# Designing an antibody Fv against Paim-1

The target is the alpha-amylase inhibitor Paim-1 from Streptomyces olivaceoviridis.

Target sequence: ASEPAPACVVMYESWRYTTAANNCADTVSVSVAYQDGATGPCATLPPGAVTTVGEGYLGEHGHPDHLALCPSS

Starting VH and VL, each numbered sequentially: VH: QVQLVQSGAEVKKPGSSVKVSCKASGYTFDDYAISWVRQAPGQGLEWIGGILPLYGRTNYNAKFQGRVTITVDKSTTTAYMELSSLRSEDTAVYFCARDGDDSSPFGFAVWGQGTTVTVSS VL: DIQMTQSPSSLSASVGDRVTITCKASQSIDSLLAWYQQKPGKAPKFLIYAGTLRASGVPDRFSGSGSGTDFTLTISSLQPEDFATYFCQQNDYDPDTFGQGTKLEIK

Structure prediction before any mutation:
């Protein structure tokens, strides 16, 4: 099991997409973990970056559960 | 280039229905949601609902639930919005929009040109 | 539904002026606010997302700030093409909701 992302990396869910915002001082790499056990691809976020990290809750895997750290590159 | 082209203007009587089309091109249709937004004369914008083309799943603003149906035809990469039981306050310009993109999430980056629907007796 | 209240409703300004427009949410929307520019007869043009980040192709003179409930769009040096109506949009809560708009007119 992957380590949870720091609290300064914020996850937003919506019907269409799941998004991560890196409010940390350092670059982080995260993936979304869904409540059904699926995981999304690893995304690397520089400080201040906001990007889509996976499908939203009307997608194949339903609601996301959390963001987890993942290996960069 | 990404483009959304809508059907032409409609004049409708109260109680009737309207169906507006939105032809998408320049991208993989299944990868992005399509939302519908309207703007009454001199007013702000109002989100009606949207659809995930890959799954055919819809999310509607509760204000329109029961009167709106959003569909897609994947073979023609076209989205449709049908609004029934029309009233004069439904007079507006109706827009389709592609919801989000990889570099600019949380917004409608690509819009159709708009379709004017006028409801009058 | 989250109500988005813009101020002012309209303003007059000259080319070269610095202009600020505010948007207030009825409850916290974190930073999930977008700004749009709309000219008469045209679809809105996407300017700012996530409160502060410029969309692709948007000039540096447009900037966004704020979080929580209070947000500001600033145009640092107004150009002739910037005379338009500006809308904010929250996209933290369903349904997405928009401000009523701020009309920016040439003085």
């Amino acid at each position: 099991a992957s380590e949870p992302a720091p609290a300064c990396v914020v996850m937003y869910e919506s019907w269409r997409y799941t998004t991560a915002a890196n409010n940390c001082a350092d670059t982080v790499s995260v993936s979304v973990a869904y409540q059904d056990g699926a995981t999304g691809p690893c995304a690397t976020l520089p400080p201040g970056a906001v990007t889509t990290v996976g499908e939203g809750y009307l997608g194949e895997h339903g609601h996301p559960d959390h963001l987890a750290l993942c290996p960069s590159s | 280039q990404v483009q959304l082209v809508q059907s032409g203007a409609e004049v409708k009587k109260p109680g009737s229905s309207v169906k507006v089309s939105c032809k998408a091109s320049g991208y993989t249709f299944d990868d992005y949601a399509i939302s519908w937004v309207r703007q009454a004369p001199g007013q702000g914008l109002e989100w009606i609902g949207g659809i995930l083309p890959l799954y055919g799943r819809t999310n509607y603003n509760a204000k329109f639930q029961g009167r709106v149906t959003i569909t897609v035809d994947k073979s023609t990469t076209t989205a449709y919005m049908e609004l029934s039981s029309l009233r004069s306050e439904d007079t507006a310009v109706y827009f389709c929009a592609r919801d989000g993109d990889d570099s600019s999430p949380f917004g409608f980056a690509v819009w159709g040109q708009g379709t004017t629907v006028t409801v009058s007796s | 539904d989250i109500q988005m209240t813009q101020s002012p409703s309209s303003l007059s300004a000259s080319v070269g002026d610095r202009v600020t427009i505010t948007c207030k949410a009825s409850q916290s929307i974190d930073s999930l606010l977008a700004w749009y520019q709309q000219k008469p007869g045209k679809a809105p043009k996407f300017l700012i997302y996530a409160g502060t980040l410029r969309a692709s192709g948007v000039p540096d003179r447009f900037s966004g700030s704020g979080s929580g409930t209070d947000f500001t769009l600033t145009i640092s040096s107004l150009q002739p093409e910037d005379f338009a109506t500006y809308f904010c949009q929250q996209n933290d809560y369903d349904p997405d909701t928009f401000g009523q708009g701020t009309k920016l007119e040439i003085k």

All structures and binding outcomes here are computed, not measured.

## Round 1

VL changes D to E at position 30 and D to L at 92. VL D30 hydrogen-bonds and packs with target Y12, which VL D92 only grazes.

Following these changes, the predicted complex is slightly more stable, and this becomes the baseline. VL E30 keeps both interactions, while VL L92 rests against target Y12. Leucine probably suits that aromatic ring better than a carboxylate does.

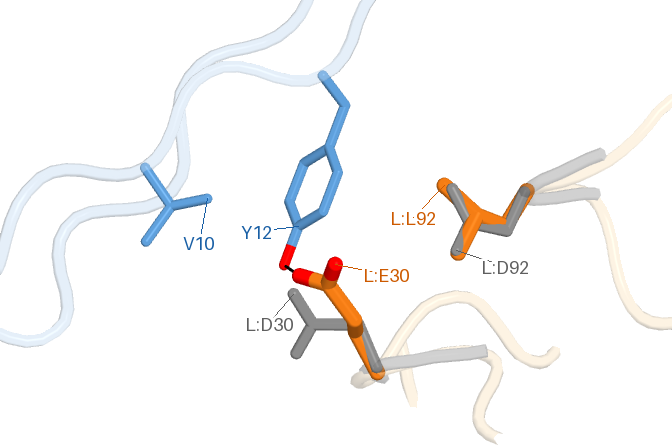
VL D to E at 30 and D to L at 92 near target V10 and Y12, with old side chains gray, new ones orange and target residues blue. In every panel, a dashed line is a polar contact in that particular model; a bond that most other predictions lack is treated as absent in the text.

## Round 2

VH changes F to W at position 106, which contacts target Y17 and T19. VL changes S to N at 31 and N to T at 91, positions that skim target Y12 and R16, respectively.

Relative to the baseline, these changes seem to leave predicted complex formation unaffected, and none is kept. VH W106 meets target Y17 and VL N31 reaches target V50, but contacts lost elsewhere may cancel any benefit.

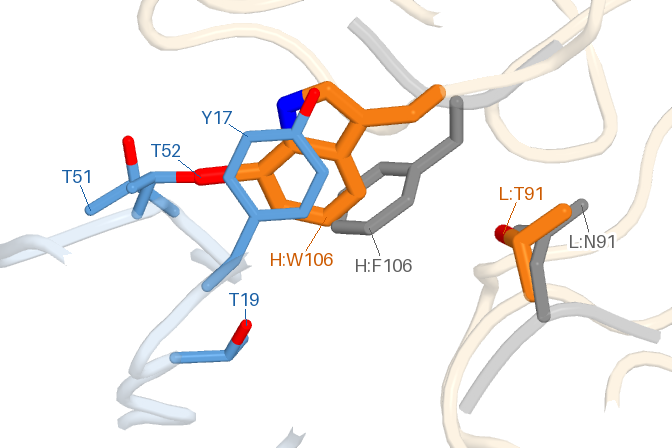
VH F to W at 106 and VL N to T at 91, with target Y17, T19, T51 and T52.

## Round 3

VH changes G to M at position 50 and G to Y at 107. The glycines scarcely reach target W15 and Y17, respectively.

Against the baseline, the predicted outcome is a large loss, and both are dropped. No reliable pose emerges, so crowding by the larger side chains is only a guess.

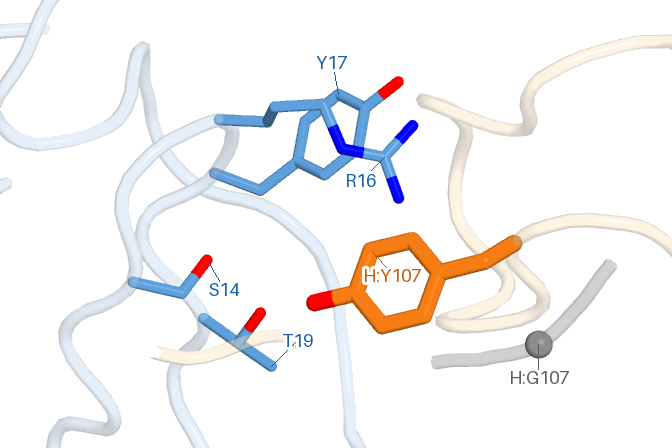
VH G to Y at 107, with target S14, R16, Y17 and T19.

## Round 4

VH changes I to L at position 34 and F to W at 106, and VL changes S to N at 31. VH I34 lacks a steady contact, VH F106 lies against target Y17 and T19, and VL S31 grazes target Y12.

This variant is predicted to gain affinity and becomes the baseline. VH W106 covers target T51 and T52, VL N31 meets target V50, and VH L34 brushes target W15. The broad indole may suit this strand, but round 2 suggests that any benefit depends on accompanying changes.

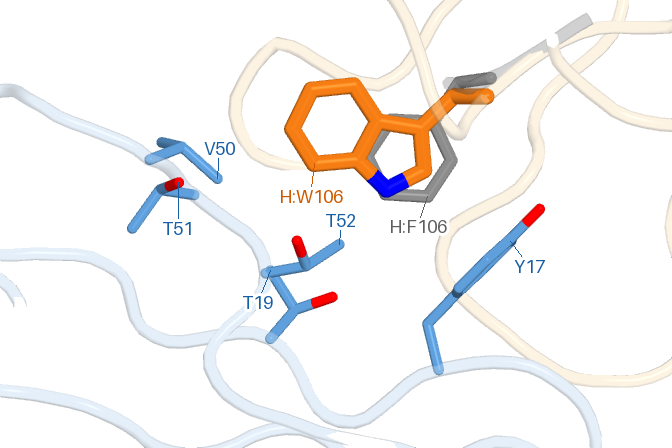
VH F to W at 106, with target Y17, T19 and V50 to T52.

## Round 5

VH changes W to F at position 106, which contacts target T51 and T52. VL changes L to M at 32, which contacts target V50.

Should these be adopted, the target is expected to be held more weakly, so the baseline stays. VH F106 sits against target Y17, T19 and V50, and VL M32 against target Y12. Uncovering target T51 and T52 may contribute.

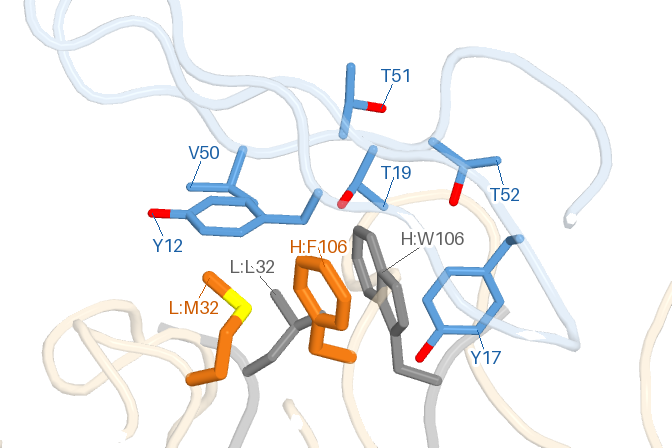
VH W to F at 106 and VL L to M at 32, with target Y12, Y17, T19 and V50 to T52.

## Round 6

VH changes S to M at position 35, I to L at 51 and R to Y at 57. The first two positions skim target W15, while VH R57 hydrogen-bonds to the backbone of target L58 and G59.

Following these changes, the modelled complex is less stable, and the baseline stands. VH M35 contacts target W15 and R16, and VH Y57 hydrogen-bonds to target E55. However, the pose shifts and target W15 loses VH A33, W47 and L52, which probably outweighs the additions.

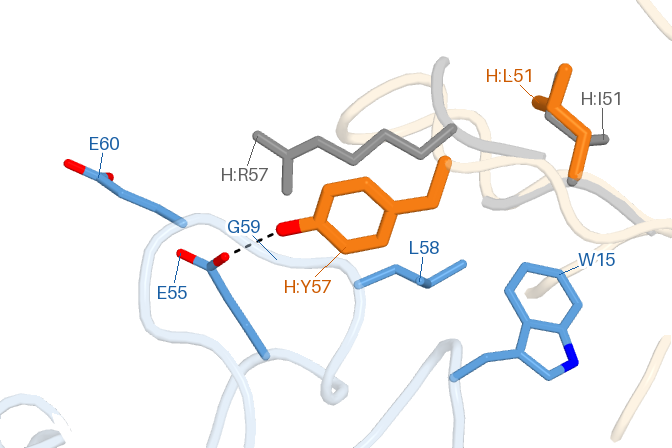
VH R to Y at 57 and I to L at 51, with target W15, E55, L58 and G59.

## Round 7

VL changes L to V at position 32, L to N at 53 and N to T at 91. VL L32 rests on target V50, VL L53 has no lasting contact, and VL N91 grazes target R16.

Relative to the baseline, the trio is predicted to favor complex formation and is carried forward. VL V32 eases off target V50, while VL N53 and T91 make little or no contact. VH W106 gains target T19 and V50, perhaps because the smaller valine leaves room.

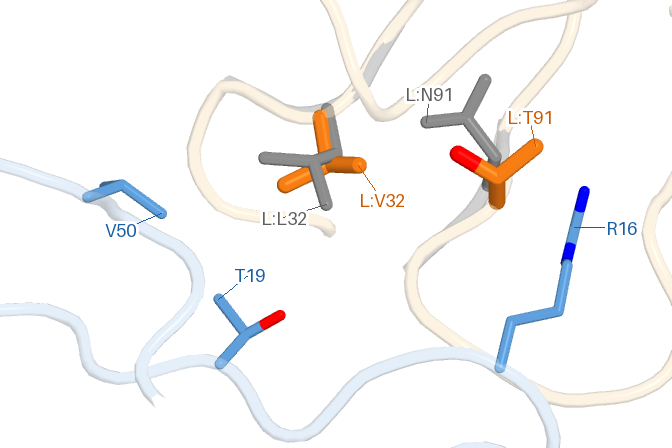
VL L to V at 32 and N to T at 91, with target R16, T19 and V50.

## Round 8

VH changes A to M at position 33, which contacts target W15 and R16, and P to F at 105, which contacts target Y17.

The computed binding outcome is a wash, leaving the baseline in place. VH M33 adds target Y17, but VH F105 finds no steady partner and VH Y55 loses target E55. These effects plausibly cancel.

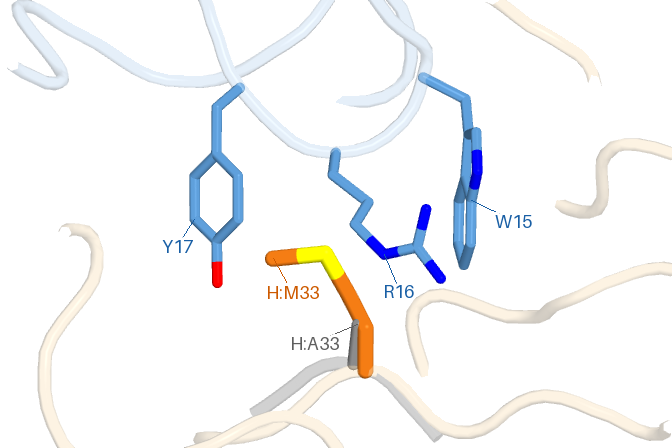
VH A to M at 33, with target W15, R16 and Y17.

## Round 9

VL changes E to W at position 30 and D to I at 94. VL E30 hydrogen-bonds to target Y12, and VL D94 to target S14, Y57 and the W15 backbone.

This variant is predicted to lose a great deal of affinity and is discarded. In a shifted pose, VL W30 leans on target Y12 and VL I94 on target W15, without those hydrogen bonds. Hydrophobic contact seems a poor substitute.

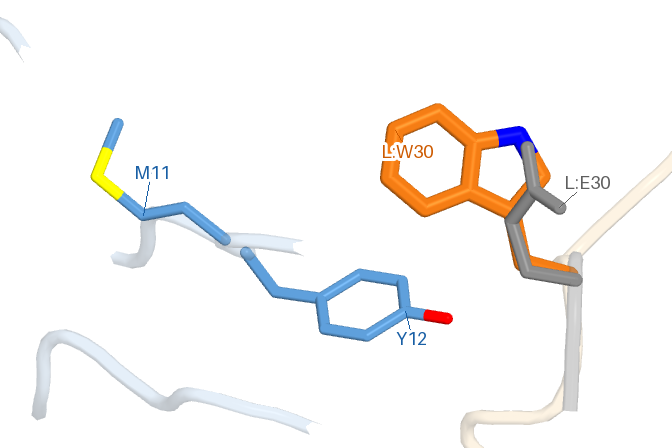
VL E to W at 30, with target M11 and Y12.

## Round 10

VH changes T to A at position 58 and W to E at 106, and VL changes T to D at 91. VH T58 skims target L58, VH W106 spans target Y17, T19 and V50 to T52, and VL T91 brushes target S14 and R16.

Should these be adopted, a weaker hold is expected, so the baseline remains. VL D91 forms a salt bridge with target R16, but VH E106 makes no steady contact. Losing the indole's broad surface is the likely cost.

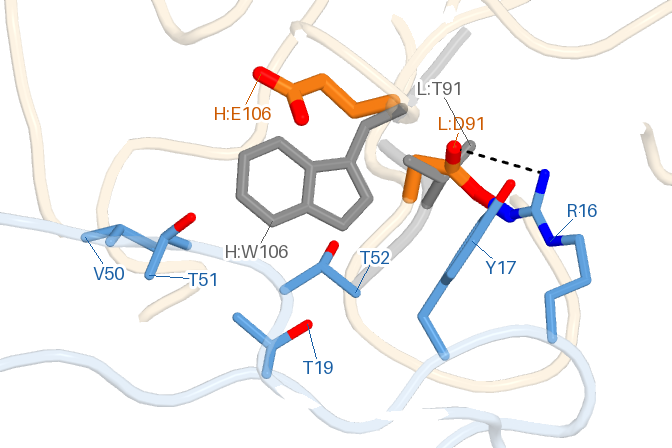
VH W to E at 106 and VL T to D at 91, with target R16, Y17, T19 and V50 to T52.

## Round 11

VH changes W to F at position 106, which spans target Y17, T19 and V50 to T52. VL changes L to D at 92, which contacts target Y12 and T19.

Following these changes, the predicted complex is less stable, and neither is kept. VH F106 reaches target Y12, T19 and V50, while VL D92 only grazes target Y12 and E13. Both changes remove nonpolar surface, so either could be responsible.

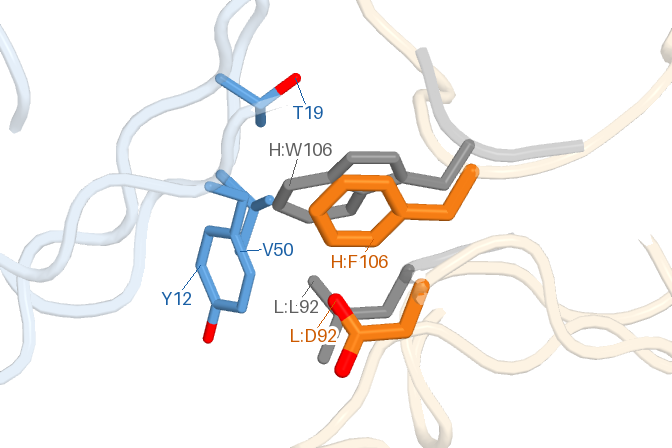
VH W to F at 106 and VL L to D at 92, with target Y12, T19 and V50.

## Round 12

VH changes R to T at position 57 and D to R at 99. VH R57 hydrogen-bonds to the backbone of target L58 and G59. VH D99 forms a salt bridge with target R16 and a hydrogen bond with target Y17.

Relative to the baseline, which stays, predicted complex formation seems unaffected. VH T57 keeps the bond to target L58, and VH R99 lies against target Y17. New hydrogen bonds from VH D102 to target T51 and T52 may offset the lost salt bridge.

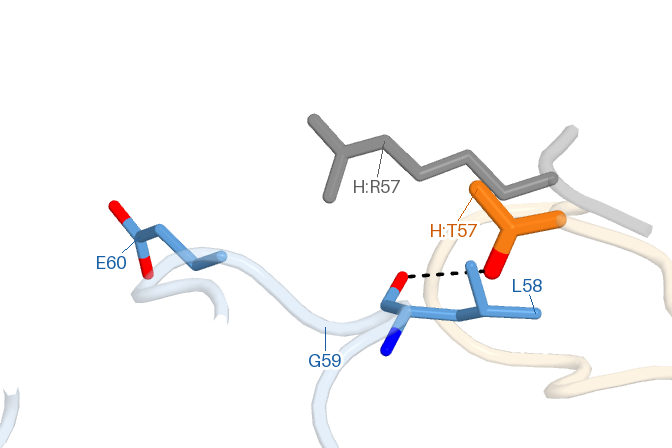
VH R to T at 57, with target L58, G59 and E60.

## Round 13

VH changes I to A at position 51, which skims target W15, and R to V at 57, which hydrogen-bonds to target L58 and G59.

The predicted binding outcome is a wash, so neither is adopted. VH A51 still skims target W15, and VH V57 rests on target L58 without hydrogen bonds, suggesting that those bonds add little.

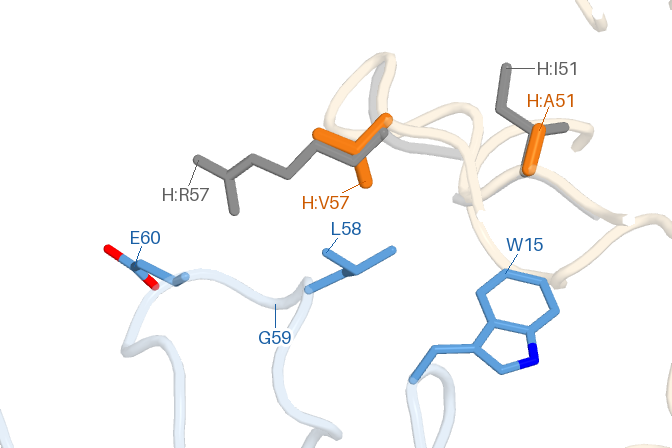
VH R to V at 57 and I to A at 51, with target W15, L58 and G59.

## Round 14

VH changes T to A at position 58, which grazes target L58, and S to E at 104, which has no lasting contact.

This variant is predicted to gain affinity and becomes the baseline. Neither position gains a contact, although VH W106 now hydrogen-bonds to target T52 while losing some packing. The contacts do not clearly explain the result.

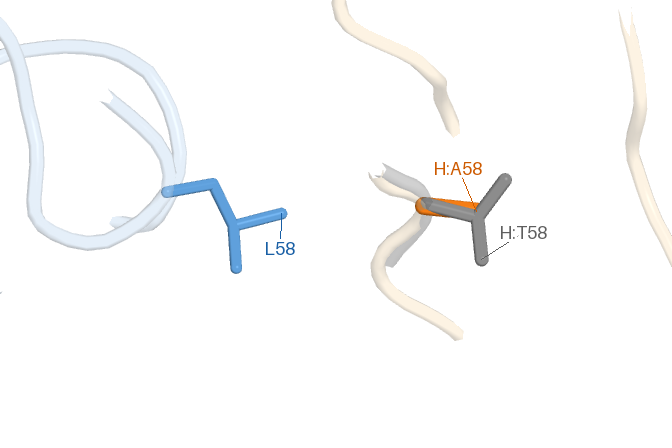
VH T to A at 58, with target L58.

## Round 15

VL changes Y to K at position 93, which contacts target Y12, and D to R at 94, which hydrogen-bonds to target Y57 and the W15 backbone.

Should these be adopted, the target is expected to be held more weakly, so both are dropped. VL K93 still meets target Y12, but VL R94 merely rests on target W15. As in round 9, losing the aspartate's hydrogen bonds is a plausible cause.

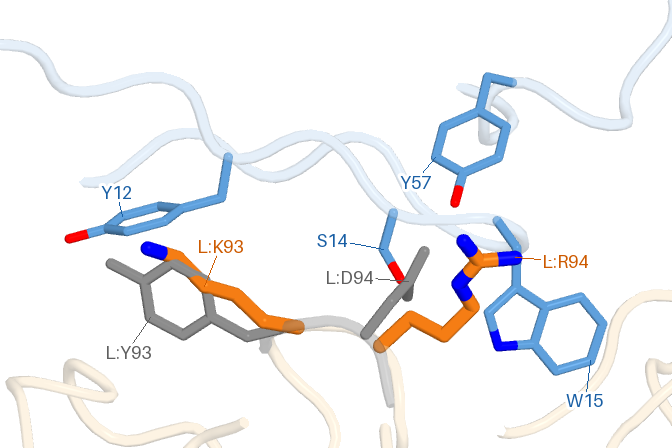
VL D to R at 94 and Y to K at 93, with target Y12, S14, W15 and Y57.

## What the predictions favor

The best design combines rounds 1, 4, 7 and 14, and is predicted to bind far better than the start.

Final sequence: VH: QVQLVQSGAEVKKPGSSVKVSCKASGYTFDDYALSWVRQAPGQGLEWIGGILPLYGRANYNAKFQGRVTITVDKSTTTAYMELSSLRSEDTAVYFCARDGDDSEPWGFAVWGQGTTVTVSS VL: DIQMTQSPSSLSASVGDRVTITCKASQSIENVLAWYQQKPGKAPKFLIYAGTNRASGVPDRFSGSGSGTDFTLTISSLQPEDFATYFCQQTLYDPDTFGQGTKLEIK

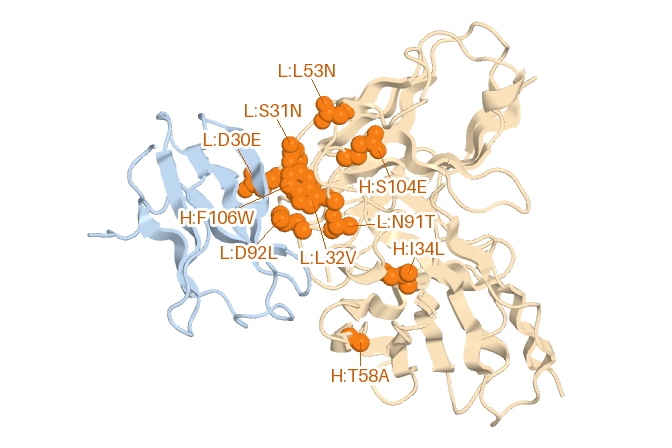
The final complex, with the target pale blue, the binder pale orange and side chains that differ from the start as orange spheres.

Because changes came in groups, each positional preference is an inference. The predictions favor tryptophan at VH 106, across target Y17 and V50 to T52, along with a small residue at VL 32. Around target Y12 they favor a hydrogen-bonding carboxylate at VL 30 and nonpolar leucine at VL 92. At VL 94 they favor aspartate, bonded to target Y57 and the W15 backbone.

Target W15 sits against VH A33, W47, L52 and N59, while target R16 pairs with VH D99 and VL D96. The VH D99 salt bridge appears replaceable, and VH 57 tolerates threonine or valine.

The predictions disfavor enlarging VH G50 and G107 together, disturbing the packing around target W15, placing acids at VH 106 or VL 92, and giving VL 94 a hydrophobic or positive side chain.